Substitutions in a minibinder against a Halobacteriovorax LysM domain-containing protein

The starting design was an 81-residue helical minibinder modelled against a LysM domain-containing protein from Halobacteriovorax. Its first helix lay across the target's strands and neighbouring loops, its second added nonpolar contacts and salt bridges, and its third met a target helix. All structures and binding effects described here came from computation rather than measurement.

Target sequence: MRNRQESTKLNILKLLIVICITLPSFGDEIKSFLDVAKKHVGEYEVIKSNSRFCDSGTLAFLNSSKPKDGLRIGQTIFFGPFSKEKQIEKTSDGCKSTSRYKFENNKVTQFSEIIECPKKFKKLEAKSTQVLSFSDEQVSYHSVESKIKCIFKRKKGGN

Starting binder sequence: MSEEEEERKKEIVYFLVFQSKNLQKFADAMSVKEAEKIIKKLKKQIIDVLENLDLDDDLVENLEELLKELKKLRKKVKKRQ

The two are predicted to dock like this:
């Protein structure tokens, strides 16, 4: 009886610690970011670029009914799925892919890692930091490690 | 070949590695038609790098593995039809 009660109290304490850790990060930062991103959905042209990977294209949600699933800018630049918690996935090559986001009203930063790869794929291990920013009718993209920078401007009439 | 140029080549390869892994995460959130279009574009970017940058064997191997992974991803996406 007493050992069960002590084990139950320990489990409740562990649960409370997890809740407390997650609660202080509360703010509807994801919603605030997504509300800004929704206003920027549309067609864009690249107006400033230091890379051929900055291709003109769409800012669009991957699934418009589930904006947290993510978004794409241009042709191949992706952010998401959006979450306050660090995400860890095993990819088909057996590596772990991690992703974590920092949200600001007009800006999201993604911190990613490829880690714990099998011996064959050990050289794929790396870090990536990418930033997406909104202002008026422009979208800014920056991949920190690759030094790729794109500035996209909303097309007139291409709504 | 300078150390700075070799680092830039490595960083370009890793940019493509990360975009490919992002696409693997997102393919299920897209329509089959949209996913296939983006897979094709990413493959073209990888092939362009292989043809136009003088990469060492390790970086070439990394990109060739990405092409294999994208081929598997395309098959997975096609099964959804």
């Amino acid at each position: 009886m007493r050992n069960r009660q002590e084990s139950t109290k320990l489990n409740i304490l562990k649960l409370l610690i997890v809740i407390c850790i997650t609660l202080p990060s509360f703010g509807d930062e994801i919603k605030s970011f997504l509300d800004v991103a929704k206003k920027h959905v549309g067609e864009y042209e690249v107006i400033k670029s230091n890379s051929r990977f900055c291709d003109s294209g769409t800012l669009a949600f991957l699934n418009s009914s589930k904006p947290k699933d993510g978004l794409r800018i241009g042709q191949t630049i992706f952010f998401g799925p959006f979450s306050k918690e660090k995400q860890i996935e095993k990819t088909s090559d057996g590596c772990k892919s991690t992703s974590r986001y920092k949200f600001e009203n007009n800006k999201v930063t993604q911190f990613s890692e490829i880690i714990e790869c099998p011996k064959k794929f050990k050289k794929l291990e790396a870090k990536s930091t990418q930033v997406l920013s909104f202002s008026d009718e422009q979208v800014s993209y920056h991949s920190v490690e690759s030094k790729i920078k794109c500035i996209f401007k909303r097309k007139k009439g291409g709504n | 070949m300078s150390e700075e140029e070799e680092e830039r080549k490595k960083e370009i390869v890793y940019f493509l590695v990360f975009q490919s892994k992002n696409l693997q995460k997102f393919a299920d959130a897209m329509s089959v038609k949209e996913a296939e279009k983006i897979i094709k574009k990413l493959k073209k970017q990888i092939i362009d790098v292989l043809e136009n940058l003088d990469l060492d064997d390790d970086l070439v191997e990394n990109l060739e593995e990405l092409l294999k992974e994208l081929k598997k991803l395309r098959k997975k996406v096609k099964k959804r039809q």

1. The first round tested Phe18Leu in helix 1, where the phenylalanine lay against target Ser112, Glu113, Ile114, Ala126, Lys127 and Ser128. Once it was introduced, the predicted interaction weakened. Leucine only grazed target Gln110, Ser112 and Gln130, suggesting that it could not cover the strand surface as the flat ring had.

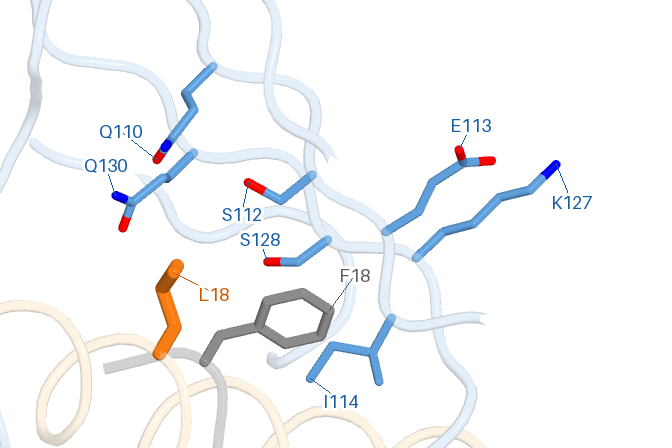
Phe18Leu, with the old side chain gray, the new one orange, and target residues including Ser112, Ile114 and Gln130 blue. Only one of the repeated predictions is pictured each time, with dashes for its possible hydrogen bonds; only those that persist from model to model count as bonds in the text.

2. Phe18Trp placed a larger ring on the same patch. This substitution was predicted to be detrimental to binding. Tryptophan kept every partner but target Ala126, while binder Tyr14 lost target Leu124, so the extra bulk may have shifted the helix.

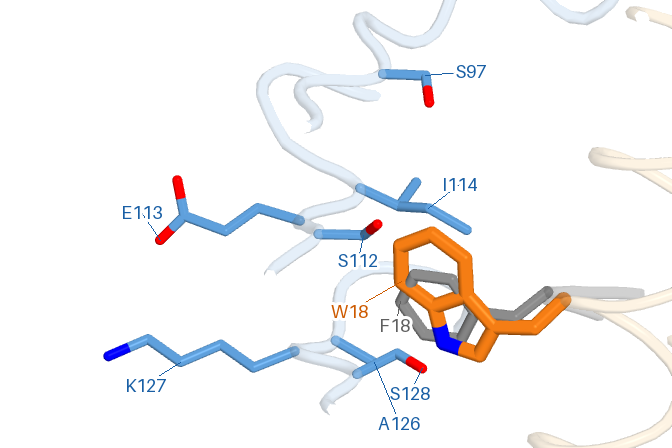
Phe18Trp beside target Ser112, Ile114 and Ala126.

3. Gln19Asp, Glu34Asp and Asp58Glu changed one residue in each helix. The originals had formed, respectively, a hydrogen bond to target Gln130 and salt bridges to target Arg72 and Lys123. The binder carrying all three underperformed the running best in predicted binding. Asp19 met target Thr76 and Phe78, Glu58 kept its bridge, and the shorter Asp34 had no stable partner. The lost polar bonds may have mattered, but no substitution was isolated.

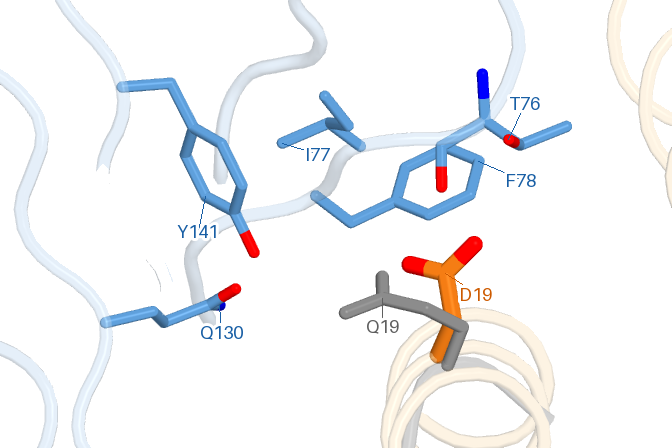
Gln19Asp with target Thr76, Phe78 and Gln130.

4. Phe15Leu replaced a helix 1 ring nestled among target Phe53, Tyr141, Ser143, Ser146 and Ile148. With it in place, the modelled interaction weakened. Leucine reached only Phe53 and Ser143, probably leaving this partly aromatic pocket underfilled.

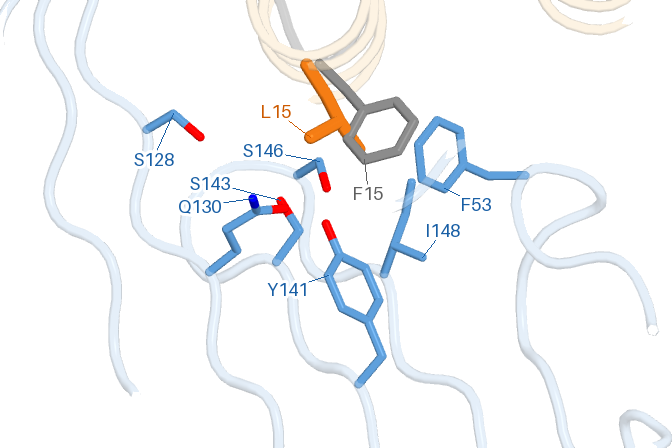
Phe15Leu among target Phe53, Tyr141, Ser143 and Ile148.

5. Glu65Gln removed the charge from a helix 3 residue that had no lasting target contact. The substitution was predicted to be neutral for binding. Glutamine rested against target Phe121, apparently adding little, and the starting design remained the running best.

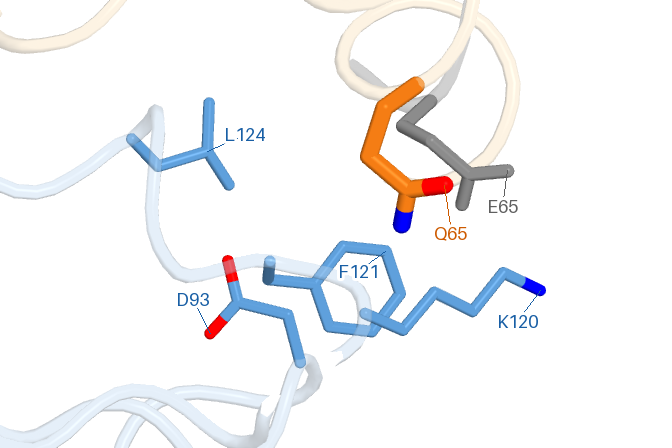
Glu65Gln near target Asp93, Phe121 and Leu124.

6. Lys41Glu reversed a charge in helix 2, where lysine had bridged to target Asp55 and touched Gln75 and Thr76. This variant matched the running best in predicted binding and was not kept. Glutamate retained only Gln75. Either the bridge contributed little, or new contacts, such as a backbone hydrogen bond between binder Glu11 and target Ser146, may have compensated.

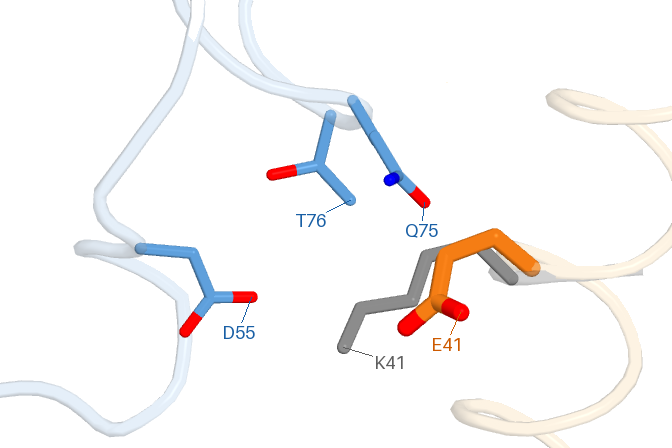
Lys41Glu with target Asp55, Gln75 and Thr76.

7. Ile38Val shortened a helix 2 side chain that lay against target Arg72 and Phe78. Once it was made, the predicted interaction strengthened, and the variant became the running best. Valine kept Phe78 and touched Thr76 in place of Arg72. The smaller branched residue may have fitted more easily, although the contacts gave no clear explanation.

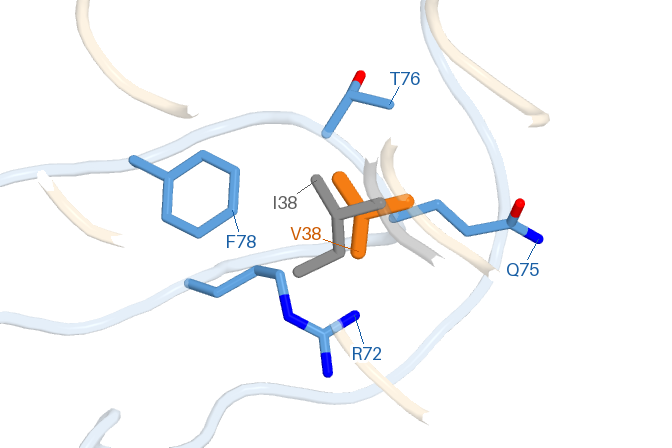
Ile38Val beside target Arg72, Thr76 and Phe78.

8. This round combined Val17Tyr in helix 1, Ser31Thr in a loop, and Glu65Thr. Val17 had brushed target Ile114, and the other two lacked stable partners. The set was predicted to be detrimental to binding. Tyr17 settled on Ile114 while binder Lys21 lost that contact, and neither threonine engaged the target. Crowding by tyrosine was possible but was not tested separately.

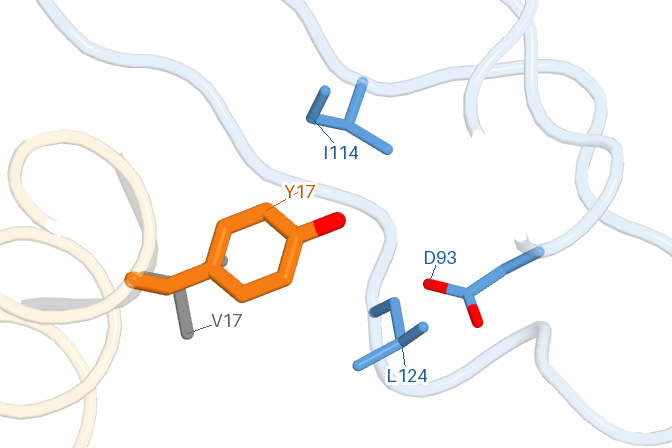
Val17Tyr near target Asp93, Ile114 and Leu124.

9. Lys41Arg kept the positive charge at a position then touching target Asp55 and Thr76. The resulting binder outperformed the running best in predicted binding, and Arg41 was carried forward with Val38. Arginine preserved both contacts, including the salt bridge, while binder Asn22 gained target Phe78 and binder Asn62 bonded to the backbone of target Lys123. Since charge reversal had been tolerated, the gain probably reflected shape or seating more than charge.

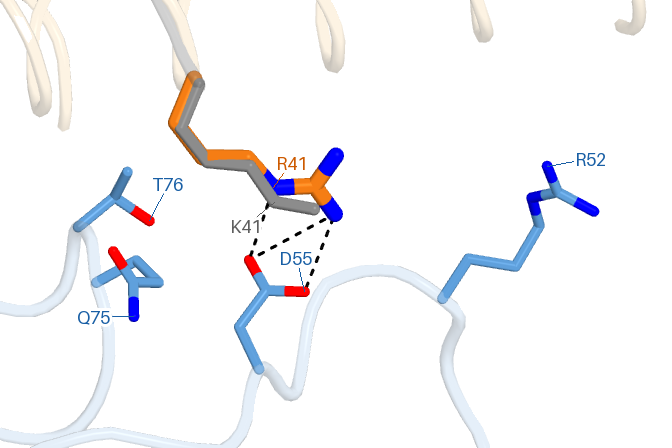
Lys41Arg with target Arg52, Asp55 and Thr76.

10. Glu34His replaced the helix 2 carboxylate paired with target Arg72. After this substitution, the computed interaction weakened sharply. Histidine touched Arg72 and hydrogen-bonded to it, but the salt bridge was gone. Together with the contact lost by aspartate in round 3, this suggested a need for both negative charge and reach.

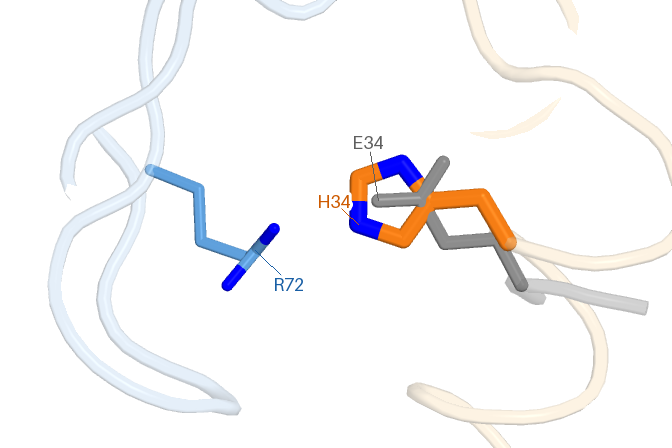
Glu34His beside target Arg72.

11. Glu65Arg reversed the charge of a residue that now rested on target Phe121. It was predicted to be neutral for binding and was not retained. Arginine kept Phe121 and bridged to target Asp93, but binder Lys21 lost its own bridge to Asp93, so one pairing may simply have replaced another.

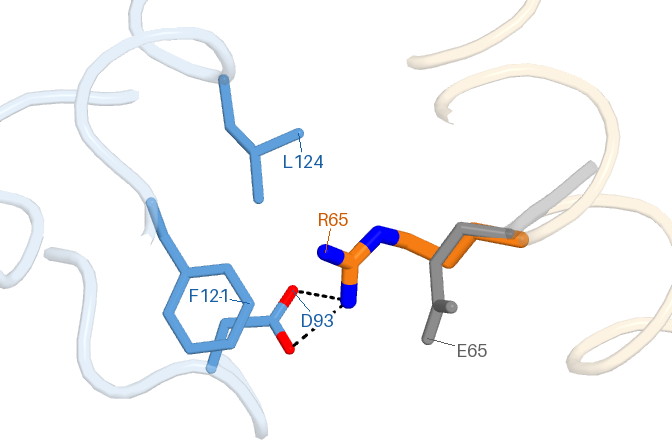
Glu65Arg with target Asp93, Phe121 and Leu124.

12. Glu11Met, Val17Ala and Glu65Lys came together. In helix 1, Glu11 had touched target Glu145 and Ser146, and Val17 had touched target Leu124; Glu65 lay on target Phe121. This binder fell far below the running best in predicted binding. Met11 kept both partners, Ala17 lost contact, and Lys65 left Phe121 and took over the target Asp93 bridge from binder Lys21. Reduced packing may have contributed, though the individual effects could not be separated.

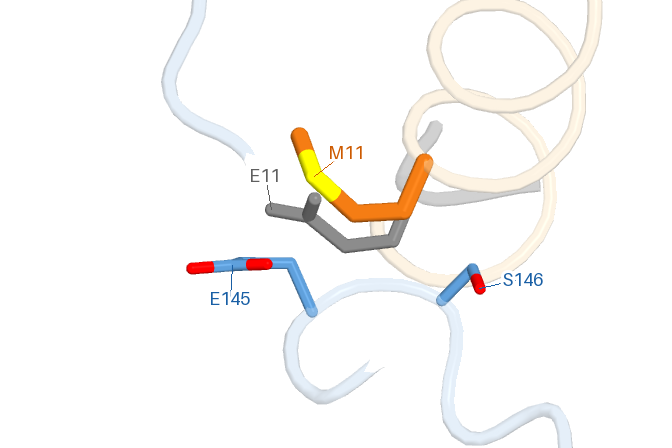
Glu11Met beside target Glu145 and Ser146.

13. Lys25Asn shortened a helix 1 residue that hydrogen-bonded to the backbone of target Gly80 and lay against Pro81. Once it was introduced, the predicted interaction weakened greatly. Asparagine only skimmed target Glu89, and the contacts gained by binder Asn22 and Asn62 in round 9 disappeared. It was probably too short to reach the Pro81 loop.

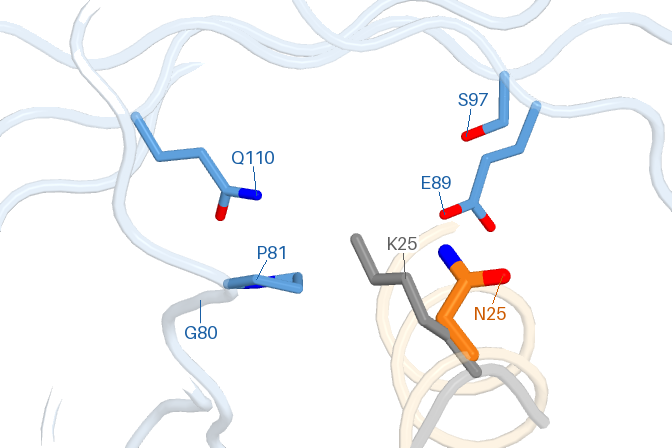
Lys25Asn near target Gly80, Pro81 and Glu89.

14. Phe18Tyr added a hydroxyl to the ring spanning the target strands around Ile114 and Ala126. It was predicted to be highly detrimental to binding. Tyrosine retained only target Ser112, and binder Tyr14 lost its hydrogen bond to the backbone of target Lys123. As with leucine and tryptophan, the site appeared to suit phenylalanine's particular shape and nonpolar edge better.

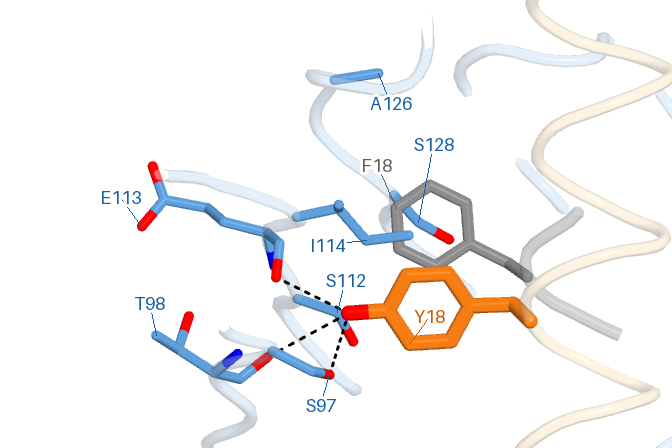
Phe18Tyr among target Ser112, Ile114 and Ala126.

15. Asn22Gly and Lys25Glu in helix 1 were combined with Glu65Tyr. The old residues had contacted target Phe78, the Gly80–Pro81 loop and Phe121, respectively. The binder carrying them outperformed the running best in predicted binding, and all three were kept. Tyr65 hydrogen-bonded to target Asp93 and lay against Phe121 and Leu124, while Gly22 scarcely reached target Phe78. Glu25 lost the Gly80 bond and sat near the like charge of target Glu89 but, unlike asparagine, held Pro81. The tyrosine contacts plausibly helped, although no substitution could be credited alone.

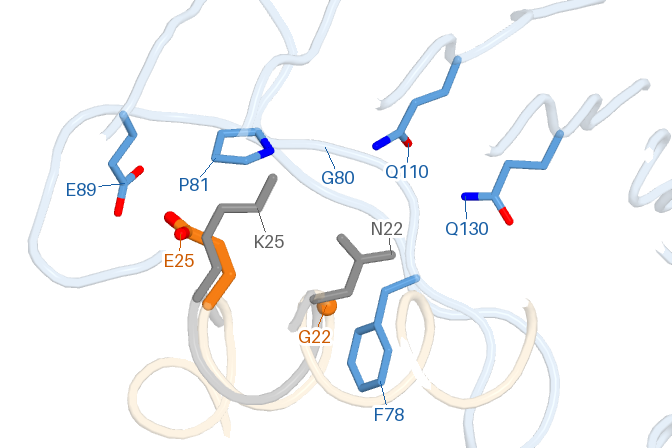
Lys25Glu and Asn22Gly with target Phe78, Pro81 and Glu89.

16. Asn62Glu altered a helix 3 residue that touched target Lys123 and Leu124 and hydrogen-bonded to the Lys123 backbone. With this change, the modelled interaction weakened substantially. Glutamate kept only Leu124 and approached target Asp93. Charge repulsion and loss of the amide's hydrogen bond were likely causes.

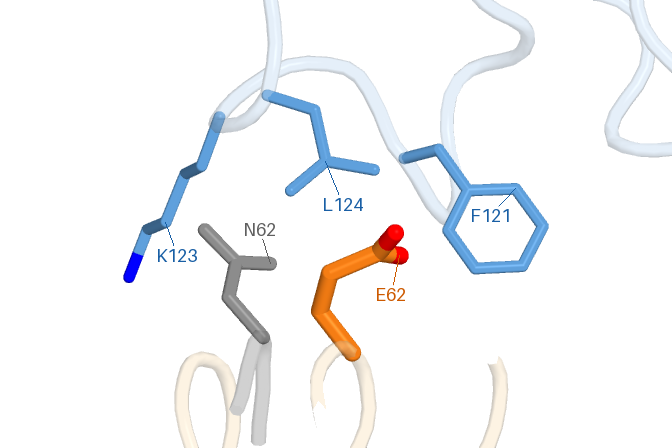
Asn62Glu beside target Phe121, Lys123 and Leu124.

17. Leu42Thr put a smaller, polar residue in helix 2, where leucine had grazed target Thr76. This variant matched the running best in predicted binding and was not adopted. Threonine touched Thr76 just as lightly, consistent with a peripheral position, although binder Arg41 gained a hydrogen bond to the backbone of target Arg52.

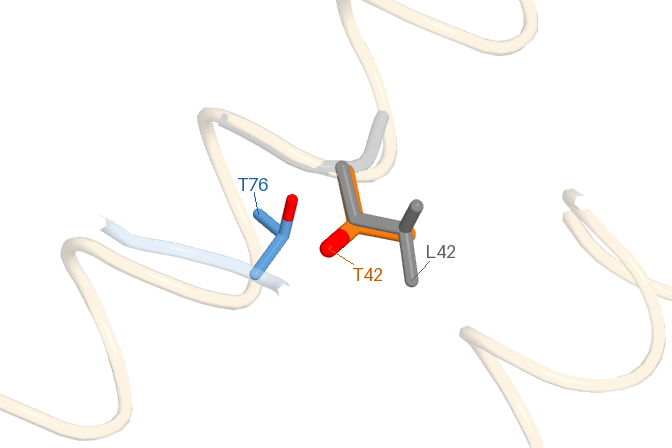
Leu42Thr near target Thr76.

The best design overall came from round 15 and carried Asn22Gly, Lys25Glu, Ile38Val, Lys41Arg and Glu65Tyr. It was predicted to bind far better than the starting design, and its interface was modelled with confidence.

Final binder sequence: MSEEEEERKKEIVYFLVFQSKGLQEFADAMSVKEAEKVIKRLKKQIIDVLENLDLDDDLVENLEYLLKELKKLRKKVKKRQ

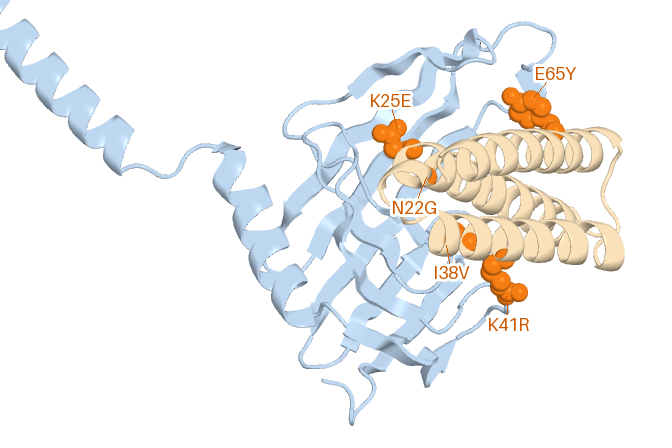
The final complex, with the target pale blue, the binder pale orange and side chains differing from the start as orange spheres.

Against this target, the predictions favored phenylalanine at binder positions 15 and 18, the first in the pocket by target Phe53 and Tyr141 and the second across the strands around target Ile114. In helix 2 they favored Glu34 reaching target Arg72, a compact Val38 on target Phe78, and Arg41 beside target Asp55. In helix 3 they favored Asn62 bonded to the backbone of target Lys123. Binder Tyr65, spanning target Asp93, Phe121 and Leu124, was supported only together with Gly22 and Glu25, and position 25 appeared to need enough length to reach target Pro81.

The predictions argued against leucine at binder position 15, any tested replacement at 18 (especially tyrosine), asparagine at 25, histidine at 34, and glutamate at 62 near target Asp93. A positive charge at 65 that merely took over an existing salt bridge brought no predicted gain.